The target was a bacterial DUF302 domain-containing protein.

Target sequence: MKAELPLTFGEALERVKRALLEQGFGTLTEVDVRAVLKEKLGMEFRRYAILGACNPRLSSRALAADLEAGLVLPCNVVVYEEGEKTVLLIADPETMMAPLGKPELDAVAREAKARLERVVAGLGS

Starting minibinder: SFFFSEDSDETDEELSIGVKILAAFAEDPDLRPEFRRQERIIRRKLERRIDETGSRAAKILLRVLDALAQ

Modelled complex:
Amino acid sequence: MKAELPLTFGEALERVKRALLEQGFGTLTEVDVRAVLKEKLGMEFRRYAILGACNPRLSSRALAADLEAGLVLPCNVVVYEEGEKTVLLIADPETMMAPLGKPELDAVAREAKARLERVVAGLGS
Amino acid sequence: SFFFSEDSDETDEELSIGVKILAAFAEDPDLRPEFRRQERIIRRKLERRIDETGSRAAKILLRVLDALAQ
Repeated sequence: MKAELPLTFGEALERVKRALLEQGFGTLTEVDVRAVLKEKLGMEFRRYAILGACNPRLSSRALAADLEAGLVLPCNVVVYEEGEKTVLLIADPETMMAPLGKPELDAVAREAKARLERVVAGLGS
Repeated sequence: SFFFSEDSDETDEELSIGVKILAAFAEDPDLRPEFRRQERIIRRKLERRIDETGSRAAKILLRVLDALAQ
């Protein structure tokens, strides 16, 4: 899932977190990739954040069906600056879960995708 | 390199994070060249872990990567 947001990076990041939360996804982790690359490698980079988005009810259902679902959890939500716009990328939960081969995970992935599609739709593109 | 280089040594958890980031890159045609570069690096690391340790985590992640490369 992709959206282009006519917002600054900071505005977009705050809006994305709120939209995720409204759909039941808390932010477990946040990586400031620009800061990490500058600190670790001395590299200049665009504003770029990686959010680990978790819906506890969906994640608990996934782990109950297969503990190895932890390899594809939490959902990665990427936010990065592109000129005057900010780009949102969200990995497709159905693509991530399907290789585990569990029908119970397909149901969880379908609900997760529907909620994340509402996040993207509510932010526009 | 952004997250992974050919010379770095990653845990299964770090490779899992890499695969999840690639899933986001797969959603953007403009990131195709970076997707392909990272996909080759991560695939080779996963294959090595399978060959050396039989890692079940690496086998699952490789199947996810194959699905993303479609």

All structures, and all gains or losses in binding, were computed rather than measured.

With E13R, K20Q and E27A in its first helix, the binder was predicted to engage the target less well than the starting design. Neither could be placed reliably on the target, so no contact explained the loss. The starting design remained the parent, the design on which each round was built until a variant surpassed it.

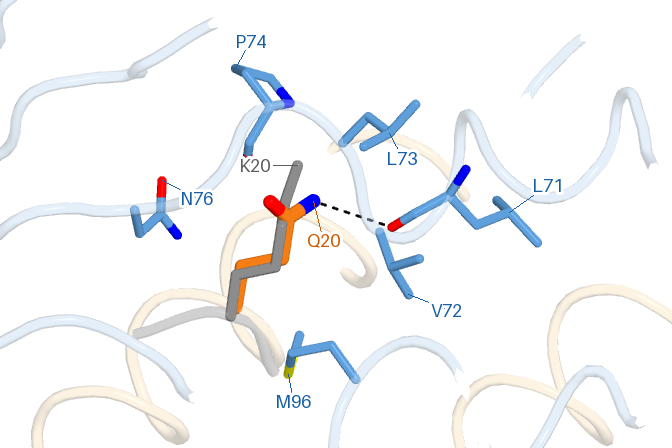
Binder mutation K20Q, with the old side chain in gray, the new one in orange, and target residues including L71, V72 and N76 in blue. The close-ups each come from a single predicted structure, whose polar contacts are dashed; only those that persist from model to model count as bonds in the text.

Round 2 combined A24I in helix 1 with R56Y in helix 3 and gave a weaker predicted binder than the parent. Its position on the target was again uncertain, and both mutations were dropped.

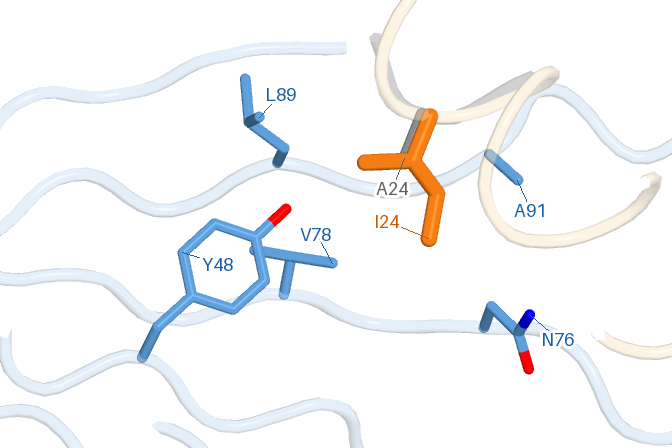
Binder mutation A24I with target residues N76, V78, L89 and A91.

The S16G, D28W variant of round 3 lost predicted affinity. It put a flexible glycine in helix 1 and a bulky ring in a loop, but no dependable model of the complex showed whether either mattered.

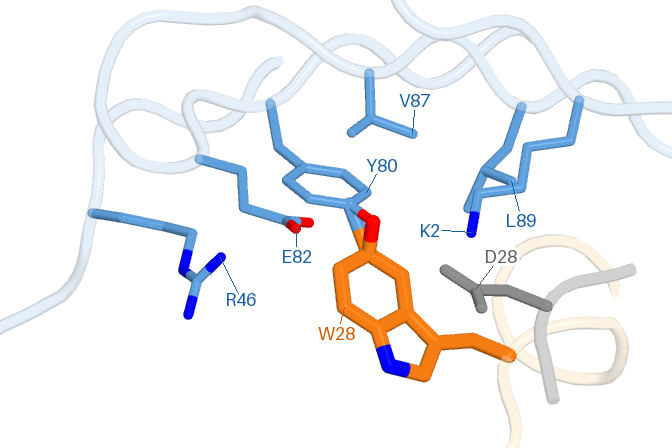
Binder mutation D28W with target residues K2, Y80 and L89.

For K20L, D28E and L31F in round 4, predicted binding moved downward. Adding nonpolar surface to helix 1 and the following loop still produced no settled binding mode.

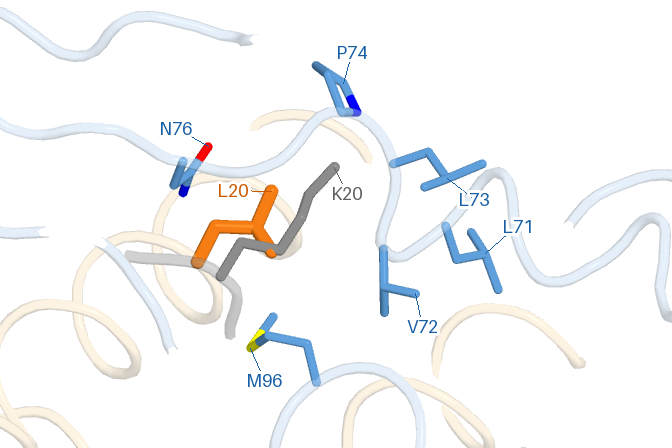
Binder mutation K20L with target residues V72, N76 and M96.

In round 5, F2I, F3D and A23M gave a binder modelled to hold the target more loosely. The N-terminal loop lost its first two aromatic rings and helix 1 gained a longer side chain, while the interface stayed undefined.

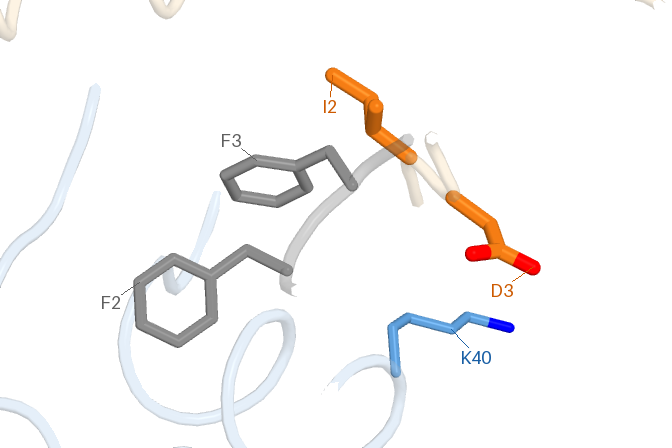
Binder mutations F2I and F3D with target residue K40, the old binder superimposed on the new pose.

With F3L and R63P in round 6, binding was expected to be poorer. Proline may have disturbed helix 3, but there were no trustworthy contacts to consult, and the starting design was kept.

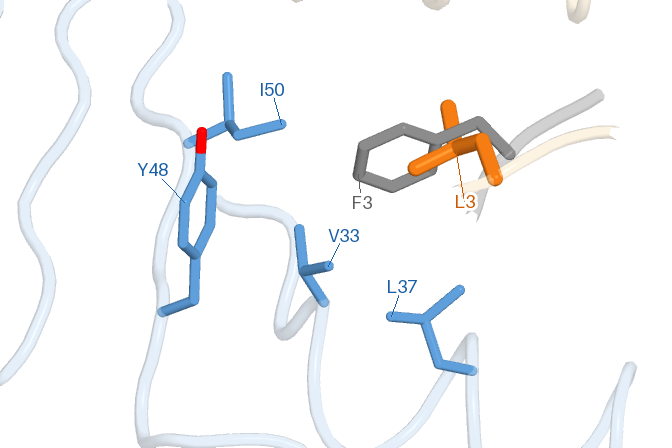
Binder mutation F3L with target residues V33, L37, Y48 and I50.

With A23G alone in round 7, the target was predicted to be better engaged, and the variant became the parent. The binder now took up a well-defined position, with G23 of helix 1 just grazing target A91, D92 and M96. Glycine usually costs a helix some stability, so the gain suggested that removing the methyl group let the helix sit closer to the target.

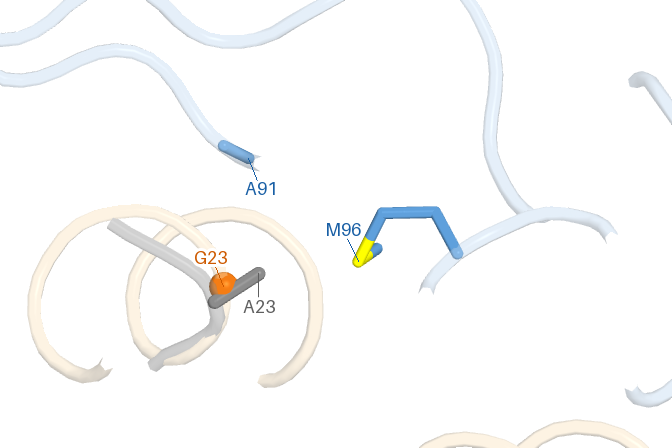
Binder mutation A23G with target residues A91 and M96.

Round 8 added I17F and L31K and yielded a stronger predicted binder, which was carried forward. In helix 1, I17 had only brushed target N76, whereas the larger F17 rested against the nonpolar side chain of target I50. In the loop, L31 had made glancing contact with target Y80 and L89, while K31 formed a hydrogen bond to Y80 and a salt bridge to E82. Binder F25 also settled against target L89. Both new side chains suited their surroundings, and neither could be credited alone.

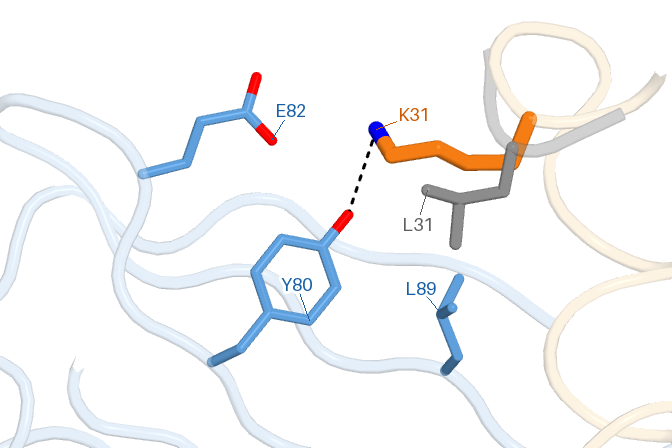
Binder mutation L31K with target residues Y80, E82 and L89.

The I60L, V64L variant of round 9 suffered a large loss of predicted affinity. In the parent's helix 3, I60 lay against target E68, L71 and L100, and V64 against M96 and P99. With leucine at both positions, the binder could no longer be placed with confidence. Since the side chains stayed nonpolar, the patch appeared sensitive to shape at one or both sites.

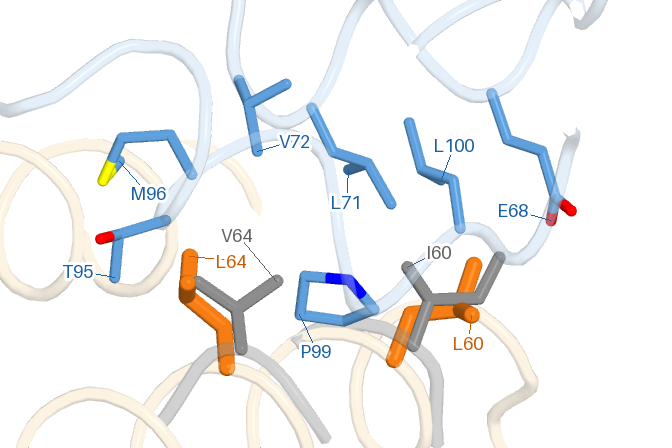
Binder mutations I60L and V64L with target residues E68, L71, M96, P99 and L100.

Round 10 brought G23A, E27A and E47R, and predicted binding declined. The restored A23 pressed on target M96, and binder L68 lost its packing against that residue, consistent with the methyl group acting as a wedge. A27 still touched target M1 and removed a negative charge near target D92, but gave up the hydrogen bond to the M1 backbone. Position 47 in helix 2 had no lasting contact in either form.

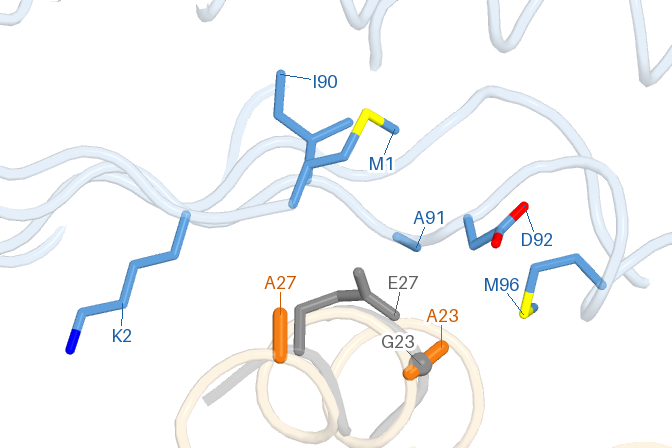
Binder mutations E27A and G23A with target residues M1, A91, D92 and M96.

The binder carrying K31Q and R63L in round 11 was modelled to bind more loosely than the parent. Q31 preserved the hydrogen bond to target Y80 but, being neutral, lost the salt bridge to E82. Residue 63 only skimmed target P99 before and after, and binder V64 gained packing on target V72. The missing charge pair was a plausible cause, though it was not tested alone.

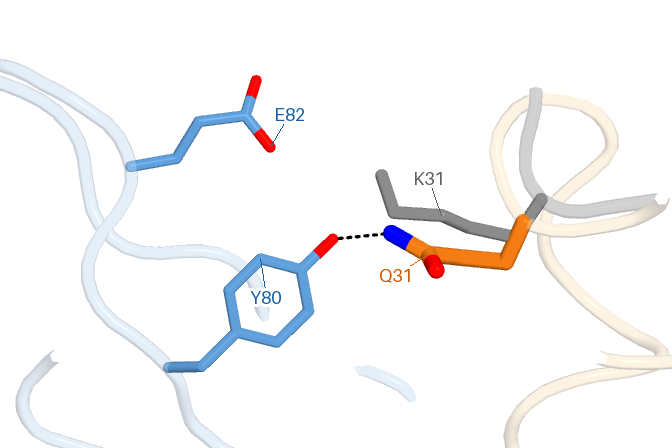
Binder mutation K31Q with target residues Y80 and E82.

Once K20L and F25W were made in round 12, poorer binding was expected. K20 had lain along target V72, N76 and M96 and donated a hydrogen bond to the L73 backbone. Leucine, which has no side-chain donor, kept only the packing on V72 and N76. W25 traded packing on target Y48 and L89 for a hydrogen bond to Y48. Binder A24 also lost its hold on target L89, and binder K31 its salt bridge, suggesting a disturbance along helix 1 and into the loop.

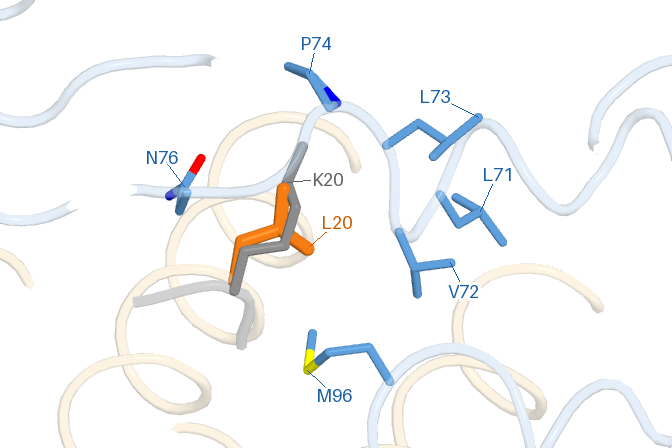
Binder mutation K20L with target residues V72, L73, N76 and M96.

With S16I and K20N in round 13, the binder was predicted to engage the target better, and both mutations passed into the parent. S16 had hydrogen-bonded to the backbone of target L71, and I16 packed against that leucine instead. The short amide of N20 took over the bond to the L71 backbone and touched V72 and M96, giving up the lysine's contacts with L73 and N76. The pair seemed complementary, one adding nonpolar contact while the other kept the backbone partnered.

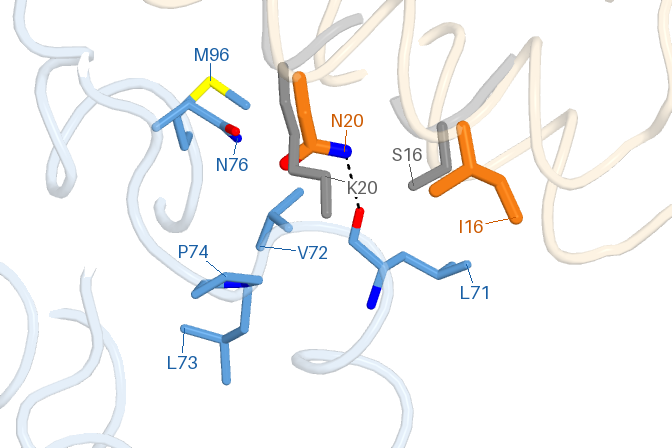
Binder mutations K20N and S16I with target residues L71, V72 and M96.

The N20S, I60V variant, built in round 14, was a far weaker predicted binder and had no reliable placement. Each mutation shortened a side chain that met target L71, N20 through its hydrogen bond and I60 through packing. The smaller residues may have fallen short of the surface, although their effects could not be separated.

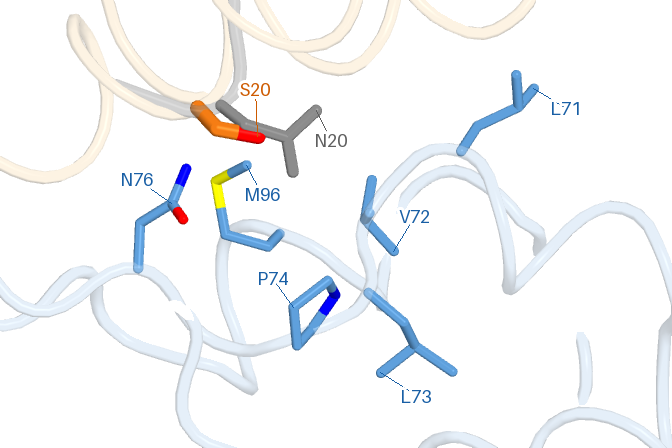
Binder mutation N20S with target residues L71, V72 and M96.

The D9P, A24V variant of round 15 gained predicted affinity and replaced the parent. A24 had sat against V78, L89 and A91 of the target, and the branched V24 reached N76 along with V78 and L89, all in strands. Binder F3 also gained packing on target I50. Fuller coverage of the strands was a reasonable explanation, but P9, which like D9 made no persistent contact, might have helped by stiffening its loop.

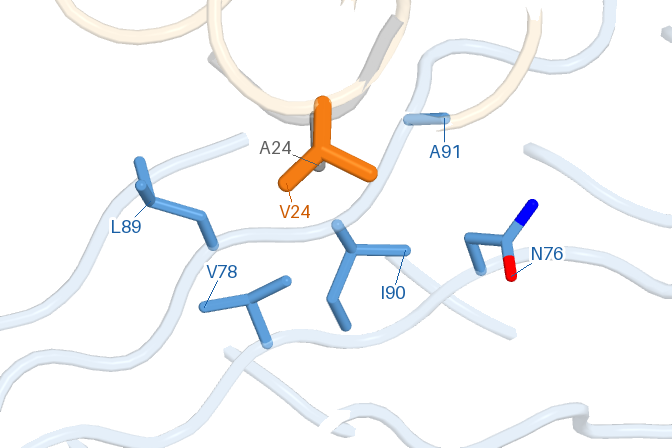
Binder mutation A24V with target residues N76, V78, L89 and A91.

For F2L and E27Q in round 16, predicted binding went down. Residue 2 touched target F45 only lightly in either form. E27 had hydrogen-bonded to the target M1 backbone and packed on M1 and A91, whereas Q27 merely grazed D92 and T95. Binder K31 regained its intermittent bond to target Y80. As with E27A, the glutamate's contacts appeared to be worth more than relief from the like charge of target D92.

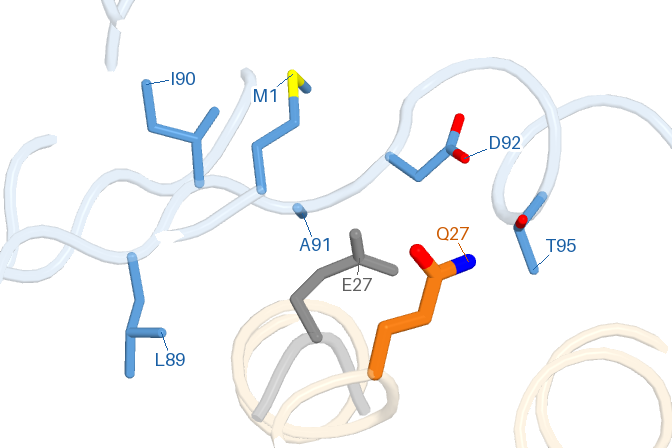
Binder mutation E27Q with target residues M1, A91, D92 and T95.

In round 17, G18A, F25E and K59E gave a binder modelled to hold the target more tightly, and all three were kept. The contacts did not readily explain this. None of the new side chains touched the target steadily, and packing was lost between binder F25 and target L89 and between binder N20 and target M96. The only gain over the parent was the hydrogen bond from binder K31 to target Y80. Alanine in place of glycine may have steadied helix 1.

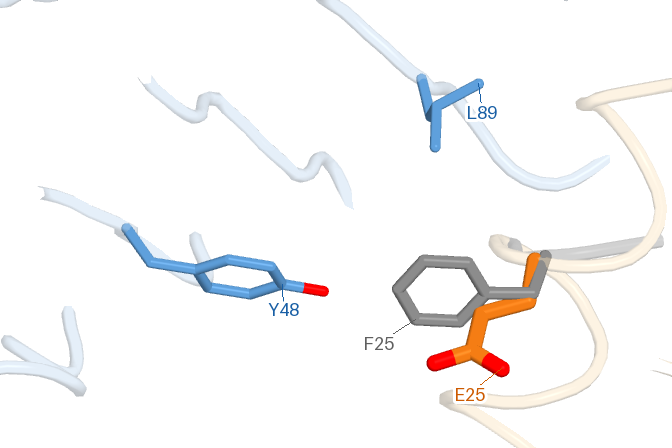
Binder mutation F25E with target residues Y48 and L89.

With N20Q and I41F in round 18, binding was expected to be far poorer. The longer Q20 kept the hydrogen bond to the target L71 backbone and added others to the L73 backbone and to N76, while binder E27 lost its packing on target A91. Position 41 in helix 2 stayed out of steady contact. Glutamine may have displaced helix 1, or phenylalanine may have strained the binder's fold. In either case, extra hydrogen bonds did not ensure a better design.

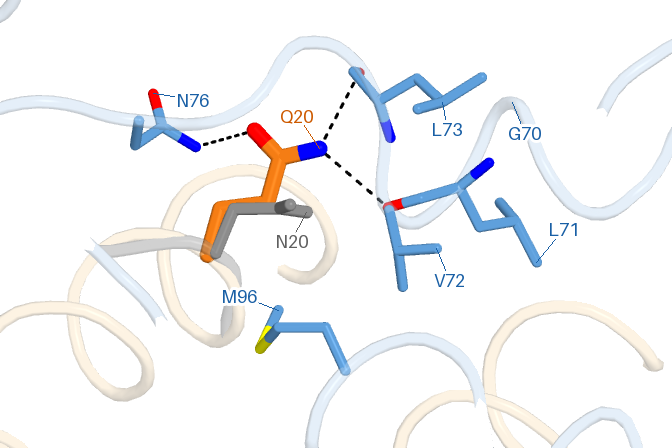
Binder mutation N20Q with target residues L71, L73 and N76.

With F2V and R56L in round 19, the target was predicted to be less well engaged than by the parent. V2 broadened the N-terminal loop's contact from target F45 to L37 and M43 as well. In helix 3, however, R56 had both packed against target E68 and formed a salt bridge with it, and L56 scarcely reached that residue. Binder E27 again lost its packing on target A91. The broken charge pair probably outweighed the new nonpolar contacts.

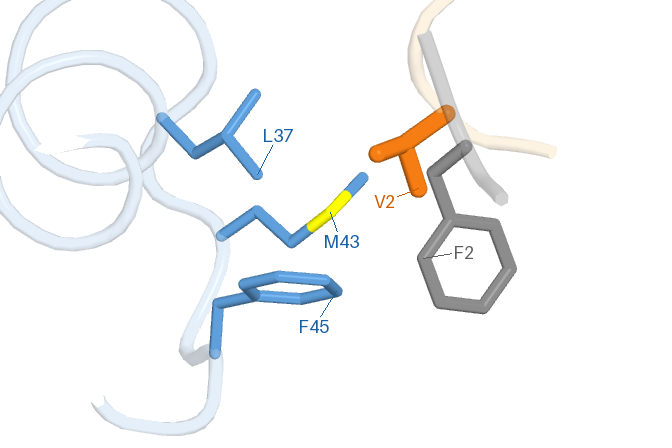
Binder mutation F2V with target residues L37, M43 and F45.

The best design overall was that of round 17, carrying D9P, S16I, I17F, G18A, K20N, A23G, A24V, F25E, L31K and K59E. It was predicted to bind far better than the starting design, through a confidently modelled interface.

Final sequence: SFFFSEDSPETDEELIFAVNILGVEAEDPDKRPEFRRQERIIRRKLERRIDETGSRAAEILLRVLDALAQ

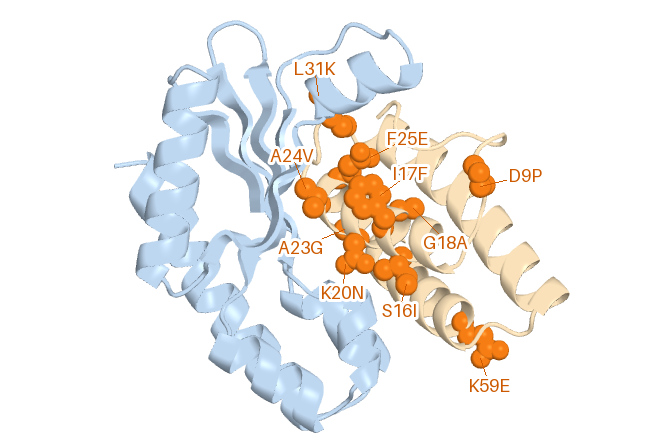
The final complex, with the target in pale blue, the binder in pale orange, and side chains that differ from the start as orange spheres.

The predictions favored a binder that laid helices 1 and 3 across a largely nonpolar target surface. On helix 1, this meant isoleucine at 16 against target L71, phenylalanine at 17 and isoleucine at 21 against I50, and valine at 24 over N76, V78, L89 and A91. Position 23 was best as glycine, the only gain traced to a single mutation. On helix 3, binder A57, I60, V64 and L68 covered the target patch around L71, M96, P99 and L100, while the binder's N-terminal F2 and F3 met target F45 and I50.

The favored polar residues had specific partners. Binder N20, E27 and R63 hydrogen-bonded to the target backbone at L71, M1 and P99, respectively. Binder D28 and D30 paired with target K2, binder R56 with target E68, and binder K31 with target Y80.

The predictions disfavored variants that restored a side chain at 23, removed the charge at 27, 31 or 56, replaced asparagine at 20 with serine or glutamine, or reshaped the branched residues at 60 and 64. Each of these was tested alongside other mutations, but the largest predicted losses all involved seemingly conservative substitutions, suggesting that length and shape mattered as much as chemical class.